Design review of a minibinder against a Frankiaceae UspA-like universal stress protein

Target sequence, possibly one domain of the UspA-like protein: MQHVVVGVDTREAAPAALVWAADLAQRLDAELDVVHVQHLSLGQIRAMVSTVPGRGVSERFLKAEEDAQSRAVCTLAERTLAGSPVHWRFHIRAGDPATHLLAVADSVDAYAIVIGTRHGGAGVALDRLLAGSVSHRMIHWTRRPILVVPTDVDE

Starting minibinder, 90 residues: MKKEKLKKDMKKLYEEAKKIYKEYNLSDEEDEEYFEFFSSLYRVVMKMNLSESEALNLVRKFLRAVKRFVKKNNIEMSEELKKLYERYIN

Structure prediction before any mutation:
């Protein structure tokens, strides 16, 4: 069974990247692996917060905020993919996005990795990808094809 | 994304959050927890030696929490908050 991996966060969960990834998976008769990487783990956030003065924030509150973010991303994927026949799974990871996307891709022997890119008003999205983003590091760490999808929905 | 821009924007975010808390009589326990979270993230971004990606992640967490906070309390986001939300989330 072939697999396609797509990396998403709240902004990159815009429909374009998911739609392109689902279309590619459908054409290959493959499964889609939707990966949300939380750049800072719950433990890292807790540790950071504990180093500054204040009353502190309850563990329950921190967990609820993290869960709300993950649910929002999952919900967007569900809505976006509702009309697609593609079988897909949702993965949550914490840490460096490039590392975890590649790890998931390796674990399923992915055909390709799909990532979204944001237009910061520059208009040279490829150059930004190559200059020091997640995709720049991934290009050097894998031989798997990377499909980069513009995800600007509102300028 | 330069850390100086992230720190400047985080300061704006925190000022906006303080305005909301001062302007609206927000006193339930969950509102207090939200404000402590905002204050804590602000202090972390301003005082710790974070990478750009770490600082960006915290700015985004602040914004997502602010949006939920204002929605919970039926408060409309200010134009400055909407601008920052578009910059970092949308």
């Amino acid at each position: 069974m072939q697999h396609v991996v797509v990396g998403v966060d709240t902004r990159e969960a815009a429909p374009a990247a998911l739609v392109w990834a689902a279309d590619l998976a459908q054409r290959l008769d493959a499964e889609l692996d939707v990966v949300h990487v939380q750049h800072l783990s719950l433990g890292q956030i807790r540790a950071m917060v504990s180093t500054v003065p204040g009353r502190g924030v309850s563990e329950r509150f921190l967990k609820a905020e993290e869960d709300a973010q993950s649910r929002a991303v999952c919900t967007l994927a569900e809505r976006t993919l509702a009309g697609s026949p593609v079988h897909w799974r949702f993965h949550i990871r914490a840490g460096d996005p490039a590392t975890h996307l590649l790890a998931v891709a390796d674990s399923v022997d992915a055909y390709a990795i799909v990532i979204g890119t944001r237009h910061g008003g520059a208009g040279v999205a490829l150059d930004r990808l190559l200059a020091g983003s997640v995709s720049h590091r991934m290009i050097h760490w894998t031989r798997r094809p990377i499909l980069v999808v513009p995800t600007d929905v509102d300028e | 994304m330069k850390k100086e821009k992230l720190k400047k924007d985080m300061k704006k975010l925190y000022e906006e959050a303080k305005k909301i808390y001062k302007e609206y009589n927000l006193s339930d326990e969950e509102d207090e927890e939200y404000f402590e979270f905002f204050s804590s993230l602000y202090r972390v971004v301003m005082k710790m030696n974070l990478s750009e990606s770490e600082a960006l992640n915290l700015v985004r967490k602040f914004l997502r929490a602010v949006k939920r906070f204002v929605k919970k309390n039926n408060i409309e986001m200010s134009e400055e908050l909407k601008k920052l939300y578009e910059r970092y989330i949308n």

The site comprised two helical stretches of the target, the V52 to S58 loop between them, and nearby loops around T10 and L40. Binder helix 2 lay along the connecting loop, with E36 and R43 hydrogen bonding to its backbone, while binder Y34 and F37 rested against target F61. Binder helix 3 covered target H39 and L40 and extended basic side chains toward target T10, E65 and Q69. All structures and outcomes described here are predictions from a structural model, unverified by measurement.

Step 1. Predicted affinity following R43F/L50A turned out far lower than that of the starting design. Binder R43 had lain against target V52 and P53 and hydrogen bonded to the P53 backbone, while binder L50 only grazed target M48. The variant had no reliable bound structure. A phenylalanine side chain cannot donate that hydrogen bond, a plausible cost, although shortening L50 may also have mattered.

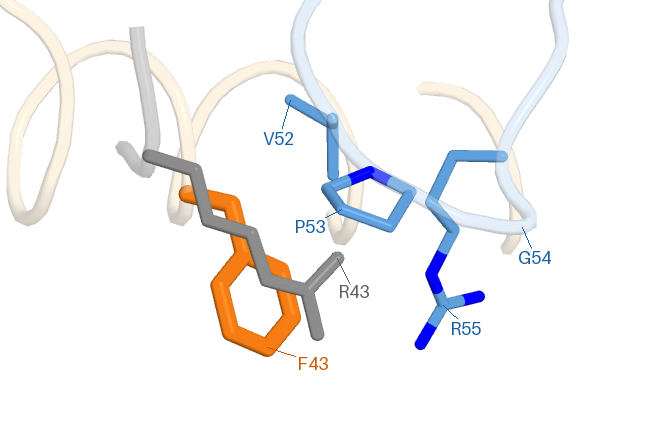
Binder R43F near target V52, P53, G54 and R55, with the old side chain gray, the new one orange and target residues blue. Only one of the repeated predictions is pictured each time, with dashes for its possible hydrogen bonds; the description keeps to bonds found in a majority of the models.

Step 2. The R43Y/R68Y variant was predicted to lose much of its affinity for the target. It replaced both the arginine bonded to target P53 and the one that formed a salt bridge with target E65, and it could not be placed with confidence. Tyrosine can donate a hydrogen bond but lacks arginine's charge and flexibility, so either site could have suffered.

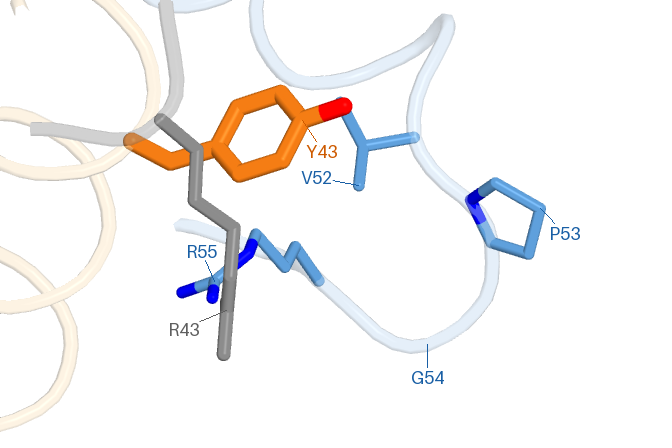
Binder R43Y beside target V52, P53, G54 and R55.

Step 3. For Y34M/E36L, modelled affinity was severely compromised. Binder Y34 had leaned on target F61, and binder E36 had followed target G54 through V57, hydrogen bonding to the backbone of R55 and G56. No dependable complex emerged. Leucine offers no acceptor for backbone amides and methionine has no aromatic ring, but their separate costs could not be told apart.

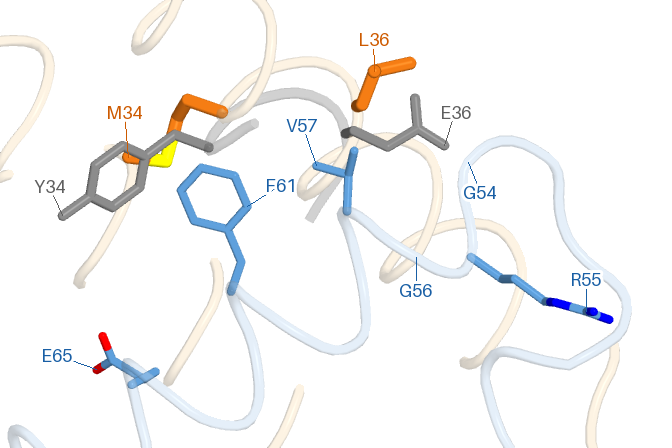
Binder Y34M/E36L with target G54 through V57, F61 and E65.

Step 4. For E54S/L58H, the computed binding verdict was strongly unfavorable. Both original binder residues had touched target L40, and E54 also reached target M48. The variant's position was uncertain. A short serine and a polar histidine would probably have covered this hydrophobic patch less well than the longer glutamate and the nonpolar leucine.

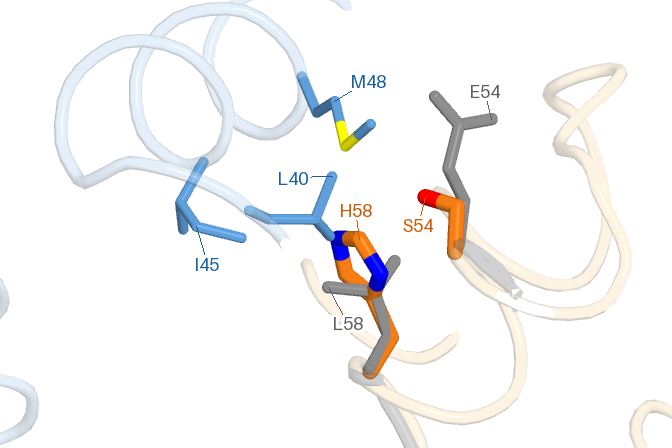
Binder E54S/L58H, overlaid on the earlier pose, with target L40, I45 and M48.

Step 5. As a result of E33M/E36Y, predicted affinity decreased sharply. Binder E33 had hydrogen bonded to target S58 and rested on target F61, close to where binder E36 held the loop backbone. With both carboxylates gone, no clear binding mode remained. Losing these acceptors was one likely cause, and the bulk of tyrosine beside the loop was another possibility.

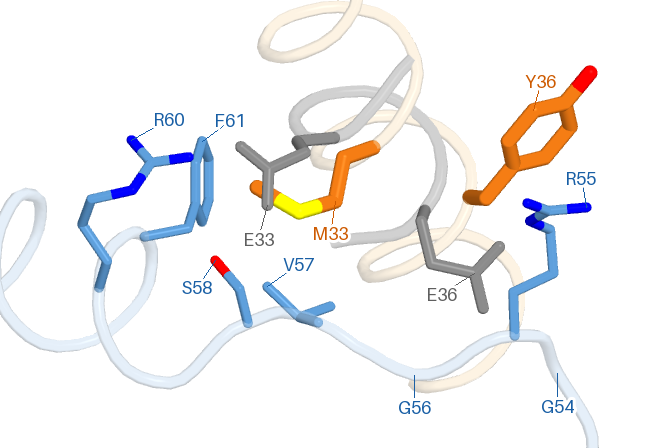
Binder E33M/E36Y, overlaid on the earlier pose, with target G54 through S58 and F61.

Step 6. Affinity following R43K/V44P/R64Q/Y88F came out far lower in the prediction. Binder R43 had held target P53, binder V44 had met target M48 and V52, and binder R64 had hydrogen bonded to target T10. Binder Y88 had no consistent contact. The variant found no convincing placement. Proline may have distorted helix 2, since it lacks the amide hydrogen a helix uses, but its effect was not isolated.

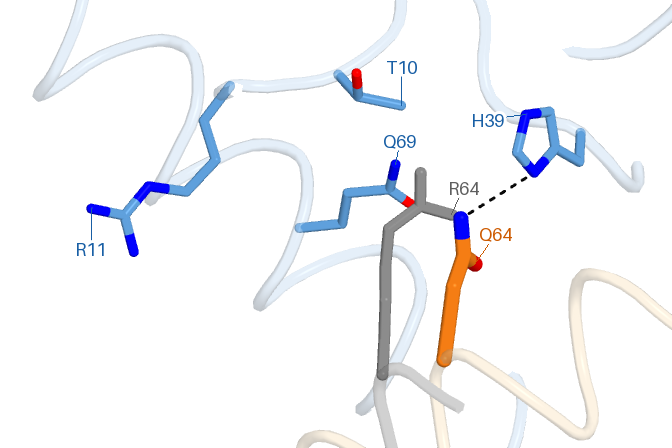
Binder R64Q among target T10, R11, H39 and Q69.

Step 7. The E33L/E54H variant was expected to lose a great deal of affinity. Leucine could not reproduce the hydrogen bond from binder E33 to target S58, and histidine put a rigid ring where binder E54 had lain across target L40 and M48. Either could explain the result, as there was no trustworthy structure in which to examine the new contacts.

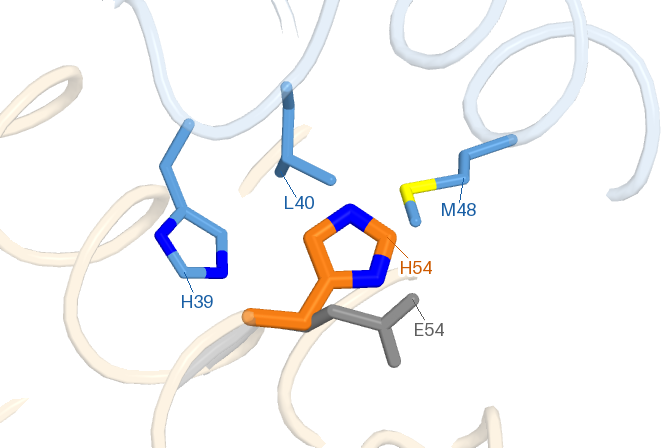
Binder E54H, overlaid on the earlier pose, with target H39, L40 and M48.

Step 8. With S40W/E54H/I89N/N90Q, computed affinity was compromised. Binder S40 had sat against target V49, whereas binder I89 only brushed target T10 and R11 and binder N90 had no lasting contact. The bound arrangement was unresolved. Tryptophan may have been too large for the space serine occupied, though the other mutations, including the repeated E54H, could have contributed.

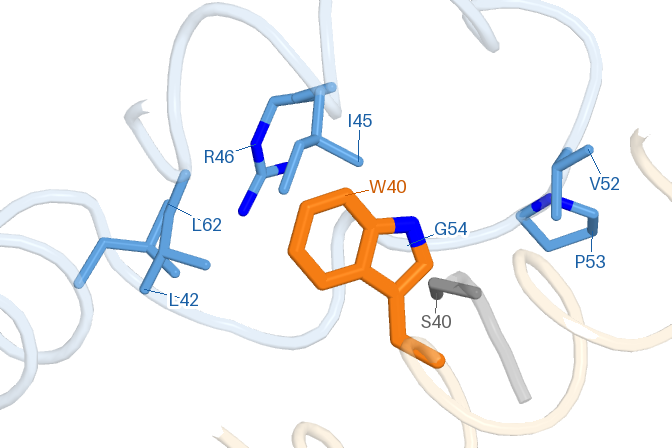
Binder S40W with target L42, I45, R46, V52 and L62.

Step 9. On L41F/I89E, the predicted binding verdict was heavily unfavorable. Binder L41 had made only glancing contact with target V49, as had binder I89 with target T10 and R11, yet the variant could not be positioned reliably. Such light contacts did not explain the loss. One possibility was that these hydrophobic residues supported the binder's own fold.

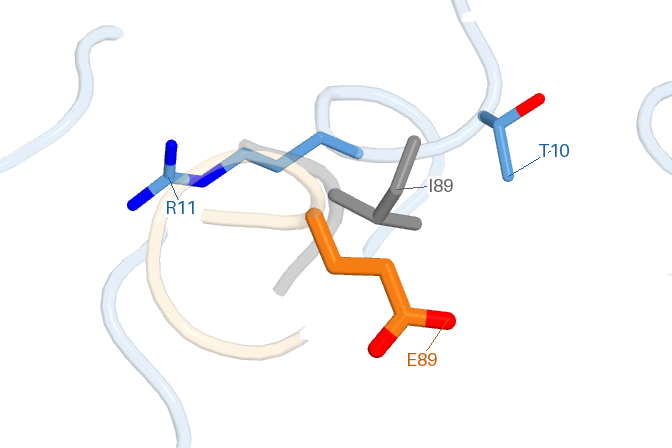
Binder I89E, overlaid on the earlier pose, near target T10 and R11.

Step 10. As a result of F37Y/S53D, modelled affinity increased. Binder Y37 kept the ring's contacts with target F61 and L62 and added target V57. Binder D53 stayed against target H39, though without serine's hydrogen bond. Extending the aromatic side chain may have helped, as may placing an acid beside histidine, but neither was tested alone. Both mutations were carried forward, and this variant replaced the starting design as the current lead.

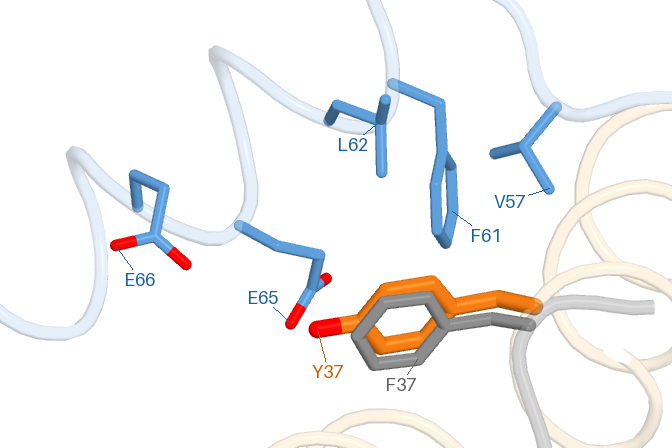
Binder F37Y with target V57, F61, L62, E65 and E66.

Step 11. Predicted affinity following M48L/R64E turned out about the same as that of the current lead. Binder L48 met target M48 as the methionine had, and binder E54 picked up a contact with that residue too. Binder E64 only skimmed target T10, giving up arginine's hydrogen bond there and its contact with target Q69. Either those interactions mattered little or the gains offset them. Neither mutation was kept.

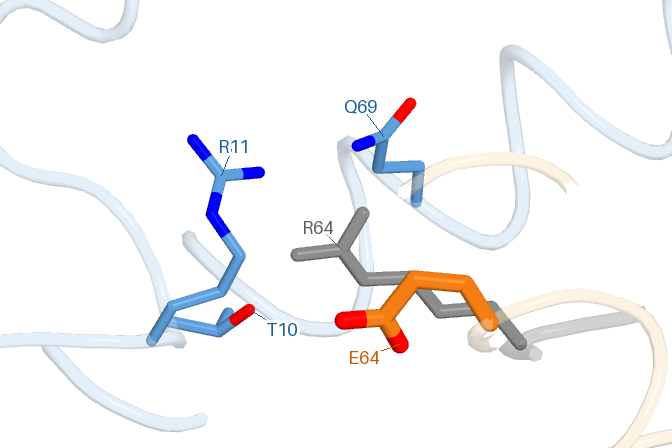
Binder R64E near target T10, R11 and Q69.

Step 12. The E33R/E54Q variant was predicted to lose much of the current lead's affinity. Binder E33 had engaged target S58 and F61, and binder E54 had rested on target L40. No well-defined complex was obtained. Arginine reversed the charge at position 33 and exchanged an acceptor for a donor, which looked more disruptive than the similarly sized glutamine at 54, although the pair left that unproven.

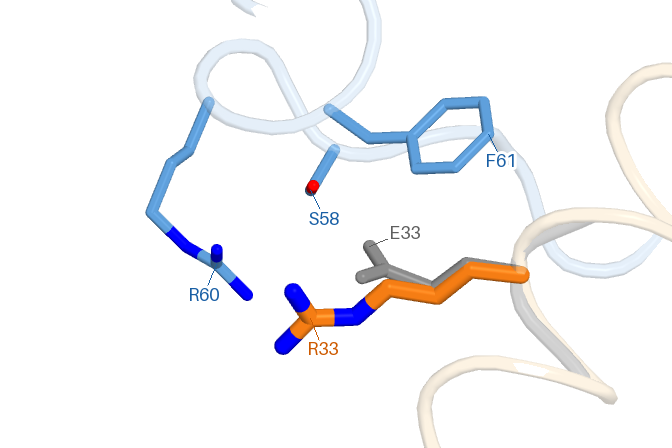
Binder E33R, overlaid on the earlier pose, with target S58, R60 and F61.

Step 13. For A65K/R68H, expected affinity was badly compromised. Binder R68 had paired with target E65 and lain against target A68, while binder A65 scarcely reached target E65. The variant's binding mode was unclear. Histidine, shorter and mostly neutral, was unlikely to sustain the salt bridge, and a new lysine nearby was apparently no substitute and may have added crowding.

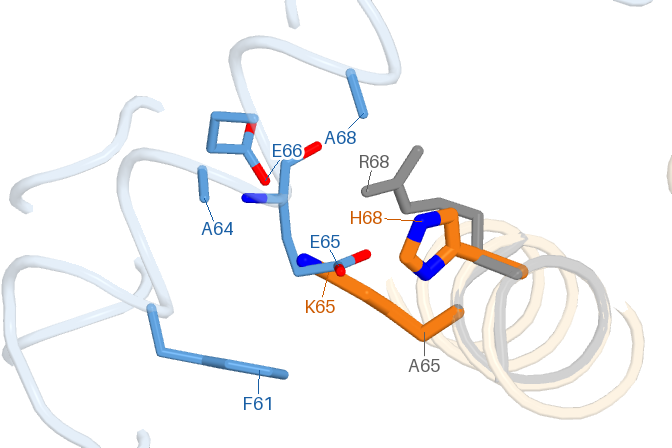
Binder A65K/R68H, overlaid on the earlier pose, with target F61, E65, E66 and A68.

Step 14. For S39G/N57D/Y85W/I89M, the computed binding verdict was favorable. Binder N57 had simply rested on target L40, whereas D57 hydrogen bonded to its backbone and lay against target H39. Binder M89 formed a backbone-to-backbone hydrogen bond with target E12, where isoleucine had only grazed target R11. Binder W85 brushed target E12, and binder position 39 still had no regular contact. Elsewhere, binder R43 gained packing against target P53 and binder R64 lost packing against target T10. The new hydrogen bonds offered a plausible explanation, without singling out any mutation. All four were carried forward into the current lead.

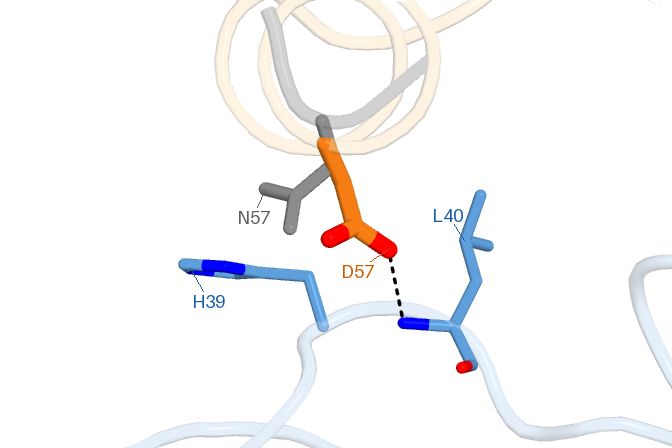
Binder N57D beside target H39 and L40.

Step 15. As a result of R43D/E54I, predicted affinity decreased. Binder D43 stayed on target V52 and formed a salt bridge with target R55, but let go of target P53. Binder I54 still touched target L40. Binder Y14 gained a hydrogen bond to target R55, and binder E36 shifted its backbone bond from target R55 to G56. Binder D57 and M89 lost their bonds to target L40 and E12. The new interactions seemingly did not repay the loss of backbone anchors across the site.

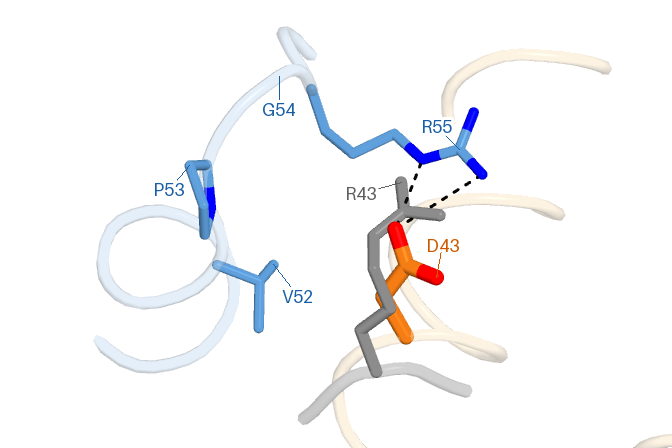
Binder R43D beside target V52, P53, G54 and R55.

Step 16. Modelled affinity following Y37F/D57S/K61Y/N90S turned out lower than that of the current lead. Binder F37 no longer reached target E65, and binder S57 touched target H39 and L40 without the backbone bond. Binder Y61 remained on target I45 but lacked lysine's salt bridge to target E66 and hydrogen bond to target Q69. Binder E54 also left target L40. New hydrogen bonds from binder S90, E33 and R64 to target R118, S58 and T10, respectively, appeared insufficient to compensate, so the current lead stood.

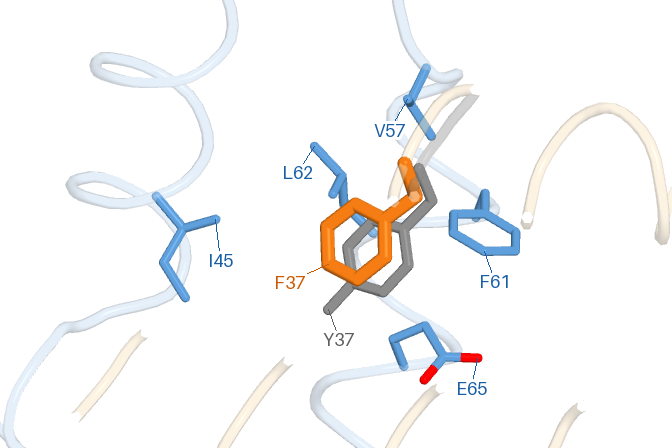
Binder Y37F with target I45, V57, F61, L62 and E65.

The best design came from step 14 and carried F37Y/S39G/S53D/N57D/Y85W/I89M. It was predicted to bind far better than the starting design, with a confidently modelled interface.

Final sequence: MKKEKLKKDMKKLYEEAKKIYKEYNLSDEEDEEYFEYFGSLYRVVMKMNLSEDEALDLVRKFLRAVKRFVKKNNIEMSEELKKLWERYMN

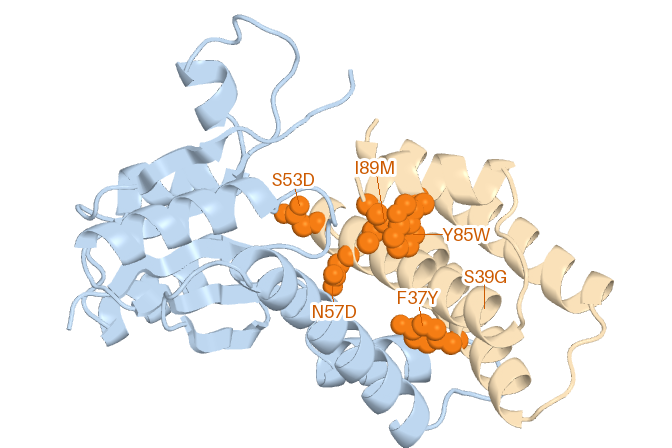
The whole final complex, with the target pale blue, the binder pale orange and side chains that differ from the start as orange spheres.

The predictions favored a binder that covered the target's hydrophobic surface with aromatic residues at binder positions 34 and 37, both tyrosines that reached target F61 and E65. Alongside them, the best design kept a small S40 against target V49 and nonpolar residues at 44, 48 and 50 around target M48. Binder E54 and L58 covered target L40.

Around this core, the predictions favored hydrogen bonds to the target's loop backbones: acidic acceptors at binder 36 and 57 for target R55 and L40, arginine at binder 43 for target P53, and the main chain of binder M89 for target E12. They also favored long basic side chains at binder 61 and 68, opposite target E66 and E65. Binder 48 and 64 tolerated a joint change, and aspartate at 53 suited a place beside target H39.

The changes to avoid, on these predictions, were replacing binder E33, E36, R43, E54 or R68, adding bulk at 40, putting proline in helix 2, and assuming that lightly contacting residues such as L41 were free to vary. Every step combined mutations, so each caution rested on shared outcomes and none established the effect of a single residue.